Reading a nanobody interface with a DUF2262 protein

The nanobody covers a patch of a DUF2262 domain-containing protein where strands carrying tyrosines and other side chains lie beside loops and a helical stretch rich in acidic residues. All structures and outcomes here are computed predictions, untested by experiment.

Target sequence: MLEIKDFIRNDEETDDRYICFNVNKCVKIFNKSIEDIEELRINIKNETLLENIISLINSYLKWLNQCEAVLKTYYEGELGEKVYDEWFNDIEVYSTDITFNSSQDYGATIYCGDQVIRDHILEVDFNQMNFEAIRLNG

Starting nanobody: EVQLVESGGGVVQPGRSLRLSCAASGFRFRIYSMHWVRQAPGKGLEWIGNIAFGGGTNYNPSLKSLVTISRDDSTNTLYLQMNSLRAEDTAIYYCARQRFGRPRLNYWGKGTLVTVSS

Folding the sequences together gives this model.
């Protein structure tokens, strides 16, 4: 569970609308450890205090590690590809963007690769705790 | 830490070819779009082109017939092949990494000087 002290402001990615944070603690996305701290970006509206939303951030990170069934269902439906038993375990997470506009308006884009569509980067969009889209880039 | 180191620059005669290299370390090179950018003396930056994950390339239309960008993901190396060099190709040549999910180039090498002179 992340604490306020674990959040490091990323001044390069911060703008007039959002403060961008990286995290100086081991974090998992799709149950994979993030090795490069710059590749997990948590964007929070400038007027929002981190202390007021950190509980939601921790809950969302937890959900993103428990969403295998949701992701599998939509992957097969949207891309027309069947997956195998260990497919989720074989996913490689490259980068993650999470944005909180409010407690009622937040989402994520996860950039990843798998062993089924190996020549593309998968861009997976969530709107809150719901699947929104999966796009192929490559 | 992210490092990009260009090499292969030097003095070359007009009409010759030159291949520049960029050695990358400290990140997962394979998944990033990589760019070449040059700066002639007293001029602004000029984008040469890029190569994406999977090998797709885009070029500055004014340079497209003269350059080829390639990558070797097994050695984390980016290449720029330049042909039929002219005096106006004299410049410092930079490799740069595109930020994931953004159009911005966020890491740059120190550059390598190419001088085209007889």
């Amino acid at each position: 569970m992340l604490e306020i002290k674990d959040f490091i402001r990323n001044d390069e990615e911060t703008d007039d609308r959002y403060i961008c944070f990286n995290v100086n603690k081991c974090v998992k996305i799709f149950n994979k450890s993030i090795e490069d701290i710059e590749e997990l970006r948590i964007n929070i509206k400038n007027e929002t205090l981190l202390e007021n939303i950190i509980s939601l951030i921790n809950s969302y990170l937890k959900w993103l590690n428990q969403c295998e069934a949701v992701l599998k269902t939509y992957y097969e439906g949207e891309l027309g590809e069947k997956v195998y038993d260990e497919w989720f375990n074989d996913i490689e997470v490259y980068s993650t963007d999470i944005t909180f506009n409010s407690s009622q308006d937040y989402g994520a884009t996860i950039y990843c690769g798998d062993q089924v569509i190996r020549d593309h980067i998968l861009e997976v969009d969530f709107n809150q705790m719901n699947f929104e889209a999966i796009r192929l880039n490559g | 830490e992210v490092q990009l180191v260009e090499s292969g620059g030097g003095v070359v005669q007009p009409g010759r070819s030159l291949r520049l290299s960029c050695a990358a370390s400290g990140f997962r090179f394979r998944i990033y779009s990589m760019h070449w950018v040059r700066q002639a003396p007293g001029k602004g930056l000029e984008w040469i082109g890029n190569i994406a994950f999977g090998g797709g390339t885009n070029y500055n239309p004014s340079l497209k017939s003269l350059v080829t960008i390639s990558r070797d993901d097994s050695t984390n190396t980016l290449y720029l092949q330049m042909n039929s060099l002219r005096a106006e190709d004299t410049a410092i040549y930079y490799c740069a990494r595109q930020r994931f999910g953004r159009p911005r180039l966020n890491y740059w090498g120190k550059g390598t000087l190419v001088t085209v002179s007889s």

Numbering runs sequentially along each chain and follows no antibody scheme. Each design is made from the current lead, initially the starting nanobody, and compared with it.

Q: How do F53->W in CDR2 and F100->H in CDR3 together affect the thermodynamic favourability of binding?

A: It is predicted to go down. In the current lead, F53 rests against target H120 and I121, and F100 against target Y94, S95, Y111 and I121. The new design cannot be placed reliably, so contacts cannot tell us which substitution is responsible. Neither is kept.

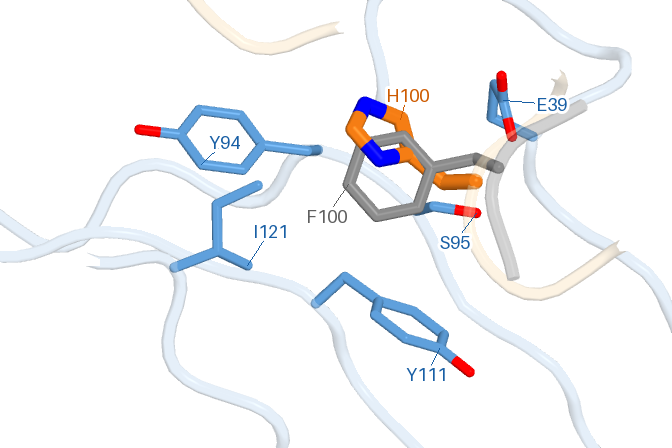
F100->H is shown with the old side chain gray, the new one orange, and target E39, Y94, S95, Y111 and I121 blue. Here and below, any dashes link polar atoms that lie close in one sampled model; the text follows the consensus of the predictions, so the two can differ.

Q: Would R99->H in CDR3 disrupt binding to the target?

A: No, predicted binding looks undisturbed. Arginine's salt bridge to target E13 becomes a hydrogen bond, and histidine also leans on target R41. These changes may roughly cancel, and the current lead keeps R99.

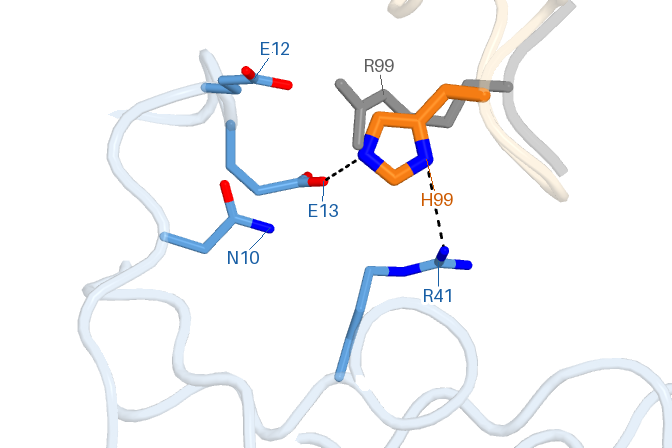
R99->H is shown near target E12, E13 and R41.

Q: Is complex formation favoured or disfavoured by R104->I in CDR3?

A: Favoured, in the prediction. Arginine hydrogen bonds to the backbone of target E12, whereas isoleucine only grazes target T14. Elsewhere, binder Y32 and F100 gain packing against target E39, while binder R28 loses a hydrogen bond to the target backbone. The benefit may therefore come from how the loops settle. This design becomes the current lead.

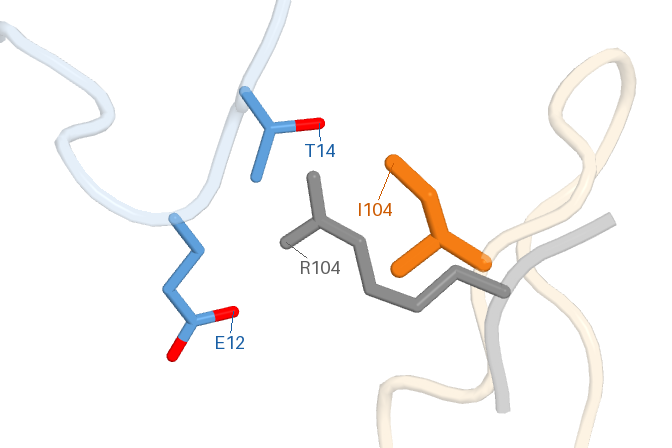
R104->I is shown near target E12 and T14.

Q: What do R28->K in CDR1 and R97->Y in CDR3 do to the favourability of binding?

A: It goes down in the model. R28 forms salt bridges with target E35 and E92, and lysine keeps only the latter. Tyrosine gives up R97's bridge to target D36 and finds no lasting partner. Binder R99 also switches from target E12 and E13 to E39. Lost charge pairing is a plausible cause, but neither substitution can be blamed alone. Both are dropped.

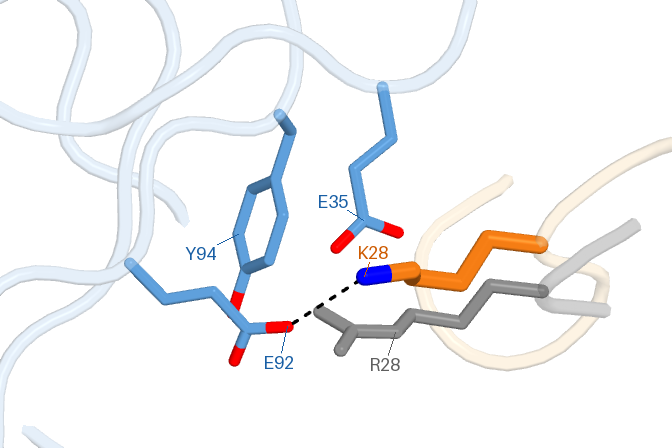
R28->K is shown near target E35, E92 and Y94.

Q: Would F100->V disrupt binding?

A: Yes, binding is predicted to suffer. Valine preserves the hydrogen bond from its backbone to target R41 and still meets target E39, S95 and Y111, but loses phenylalanine's contacts with Y94 and I121. It probably fills too little of this surface, and F100 stays.

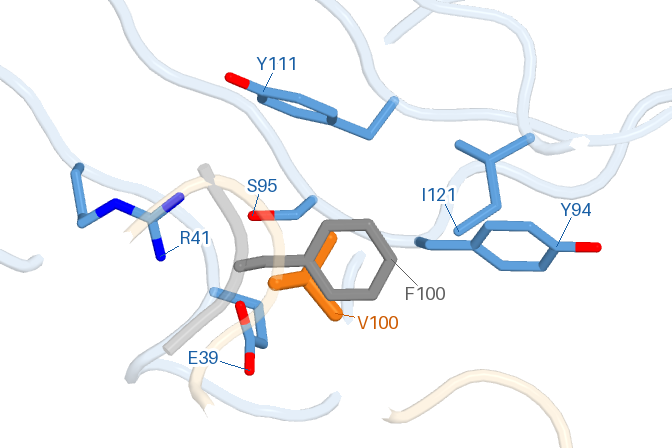
F100->V is shown among target R41, Y94, S95, Y111 and I121.

Q: Does F100->H on its own favour or disfavour complex formation?

A: It is predicted to disfavour it. Histidine retains the backbone hydrogen bond and touches target S95 and Y111, but packing against target E39, Y94 and I121 disappears. A smaller, more polar ring seems a poor match for this partly hydrophobic patch. The current lead stands.

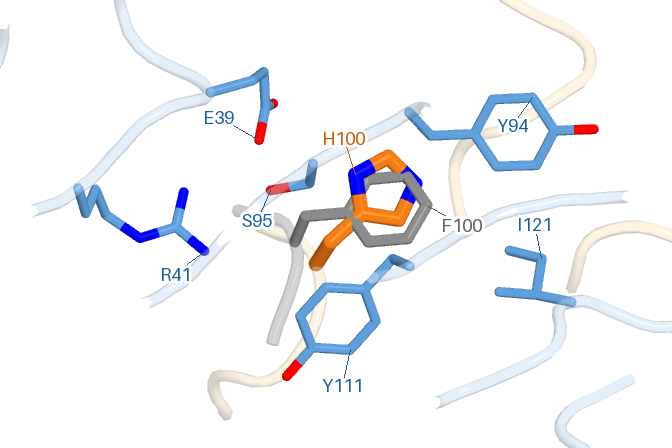
F100->H is shown among target E39, R41, Y94, Y111 and I121.

Q: How is the favourability of binding affected by Y32->W in CDR1?

A: It is essentially unaffected in the model. Tryptophan lies against target E39 as tyrosine does, but without the hydrogen bond. Binder F53 gains contact with target G138, while binder F100 and Y107 lose contacts with target E39 and E38, respectively. Either ring appears acceptable, and Y32 is retained.

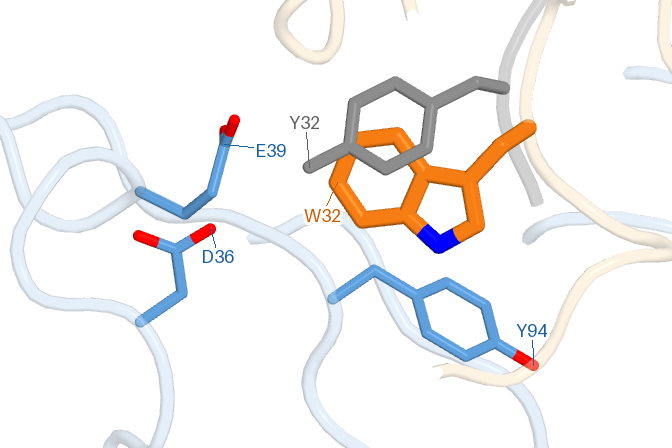
Y32->W is shown near target D36, E39 and Y94.

Q: Would F53->K together with F100->I disrupt binding?

A: No, the pair greatly enhances predicted binding. F53 simply packs against target D119, H120 and I121. Lysine lies along target Y94 and I121 and hydrogen bonds to Y94 and the backbone of R118 and H120, as suits a hydrocarbon chain tipped with an amine. I100 keeps the backbone bond to target R41 and the packing with E39, S95 and Y111, though not with Y94 or I121. Binder R99 shifts from target E13 toward E38 and E39. This comparison cannot divide the credit, and both substitutions enter the current lead.

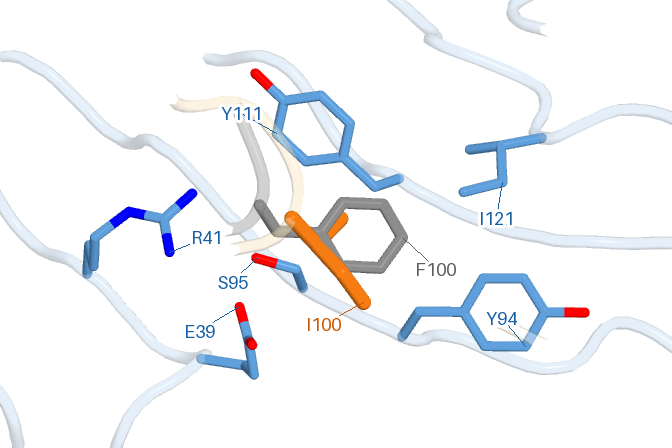
F100->I is shown among target E39, R41, Y94, S95 and Y111.

Q: Is complex formation favoured or disfavoured by R99->S?

A: Disfavoured, according to the model. R99 now forms salt bridges with target E12, E38 and E39, while serine offers only hydrogen bonds to target E39 and R41. Histidine is tolerated in the starting design, where R99 bridges to E13 alone, so the charge may matter more within this acidic cluster. R99 stays.

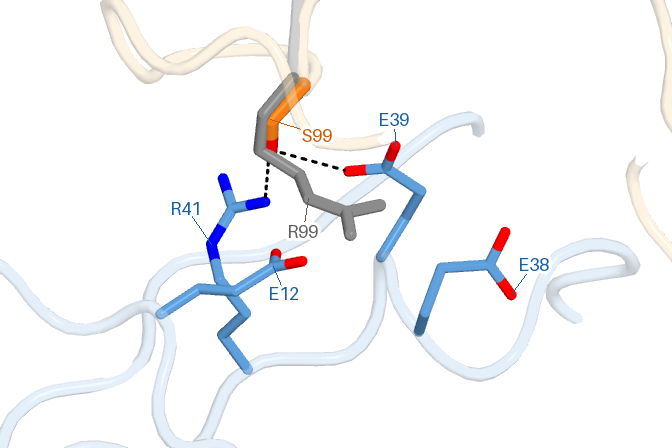
R99->S is shown near target E12, E38, E39 and R41.

Q: How does R28->N affect the thermodynamic favourability of binding?

A: It is predicted to go up. Asparagine surrenders the salt bridges to target E35 and E92 and merely brushes E35, so the contacts do not explain the gain. N28 joins the current lead.

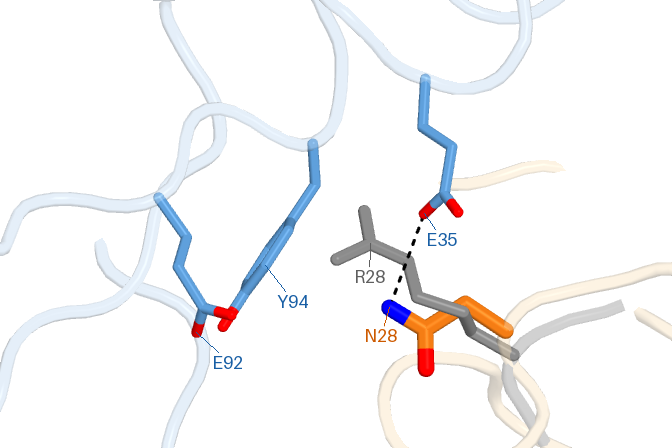
R28->N is shown near target E35, E92 and Y94.

Q: Would I100->E disrupt binding?

A: Yes, predicted binding is severely disrupted. In the current lead, I100 nestles against target E39, Y94, S95 and Y111. The glutamate design has no dependable bound arrangement, perhaps because burying a negative charge beside target E39 is costly. I100 stays.

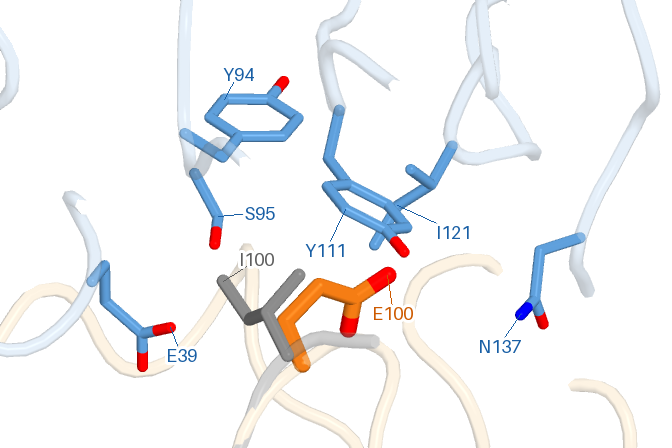
I100->E is laid onto the current lead's pose, among target E39, Y94, S95 and Y111.

Q: Does I100->F favour or disfavour complex formation?

A: It strongly disfavours it in the prediction, and no trustworthy placement emerges from which to read contacts. Phenylalanine serves in earlier designs with F53, so its value depends on context. One possibility is that the ring competes with binder K53 for room at target Y94 and I121. I100 is kept.

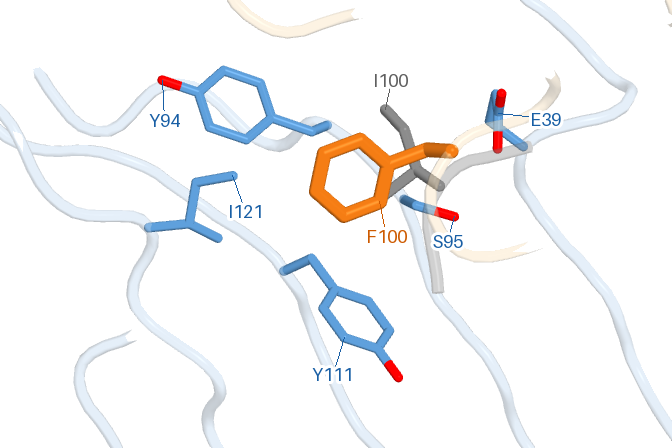
I100->F is shown among target E39, Y94, Y111 and I121.

Q: What happens to the favourability of binding with G101->S in CDR3?

A: It is predicted to fall sharply. Glycine only skims target R41, D97 and Y111. Serine adds a hydrogen bond to R41 and packs against Y111, but binder Y32 loses its packing with target E39, and binder R99 trades contacts at target E12 and E38 for a bridge to E13. A side chain here may push the loop out of position, and G101 stays.

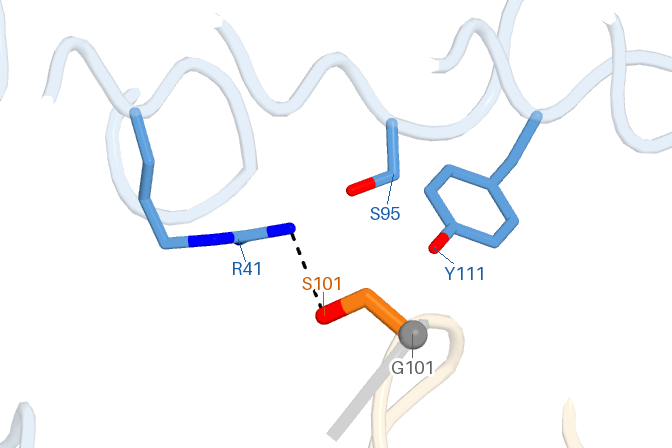
G101->S is shown near target R41, S95 and Y111.

Q: Would K53->R disrupt binding?

A: Yes, modelled binding is much weaker. Arginine keeps the charge and the contacts with target Y94, R118 and I121, but loses the hydrogen bond to the backbone of H120. Binder I104 also stops packing against target E12. Lysine's compact tip may fit where arginine's broad one does not. K53 remains.

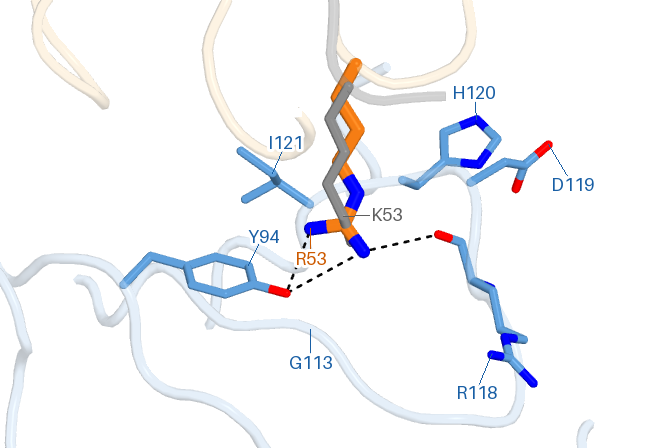
K53->R is shown near target Y94, R118, H120 and I121.

Q: Is complex formation favoured or disfavoured by R99->K with G101->A?

A: Strongly disfavoured, as computed. Arginine's salt bridges give way to faint lysine contacts with target E12, E13 and E38. Alanine presses against target Y111, and binder Y32 loses its hold on target E39. Either substitution could be responsible, and neither is kept.

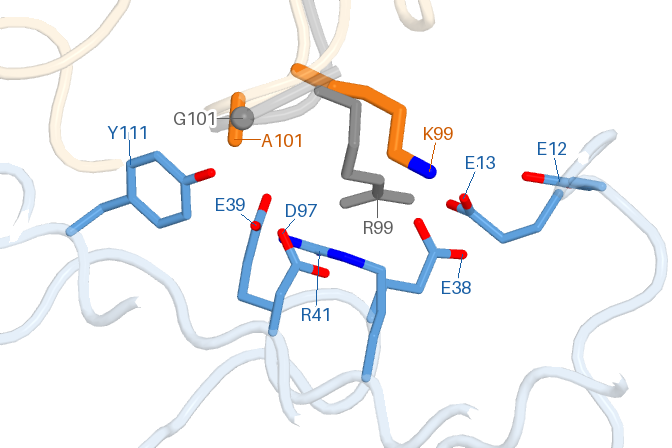
R99->K and G101->A are shown near target E12, E38, E39, R41 and Y111.

The best design of the series carries R28->N, F53->K, F100->I and R104->I. It ranks far above the start, and its interface is predicted with confidence.

Its sequence: EVQLVESGGGVVQPGRSLRLSCAASGFNFRIYSMHWVRQAPGKGLEWIGNIAKGGGTNYNPSLKSLVTISRDDSTNTLYLQMNSLRAEDTAIYYCARQRIGRPILNYWGKGTLVTVSS

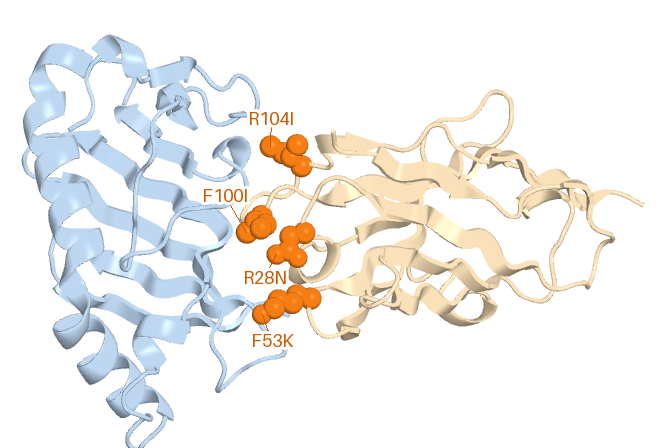
The whole complex shows the target in pale blue and the binder in pale orange, with side chains that differ from the start as orange spheres.

The predictions favour a binder built around positions 53 and 99 to 101. They prefer lysine at 53, reaching target Y94 and the backbone of R118 and H120, and arginine at 99, among target E12, E38 and E39. At 100 they prefer isoleucine against target Y94 and Y111, followed by glycine at 101.

Around this core, binder R30, R97 and R102 pair with target acids, though none is tested alone. Either tyrosine or tryptophan serves at 32, while asparagine at 28 and isoleucine at 104 outperform arginine, so this acidic surface does not reward positive charge everywhere. The predictions argue against arginine at 53, serine at 99, added bulk at 101, and small, polar or acidic side chains at 100, as well as phenylalanine there in the K53 design tested.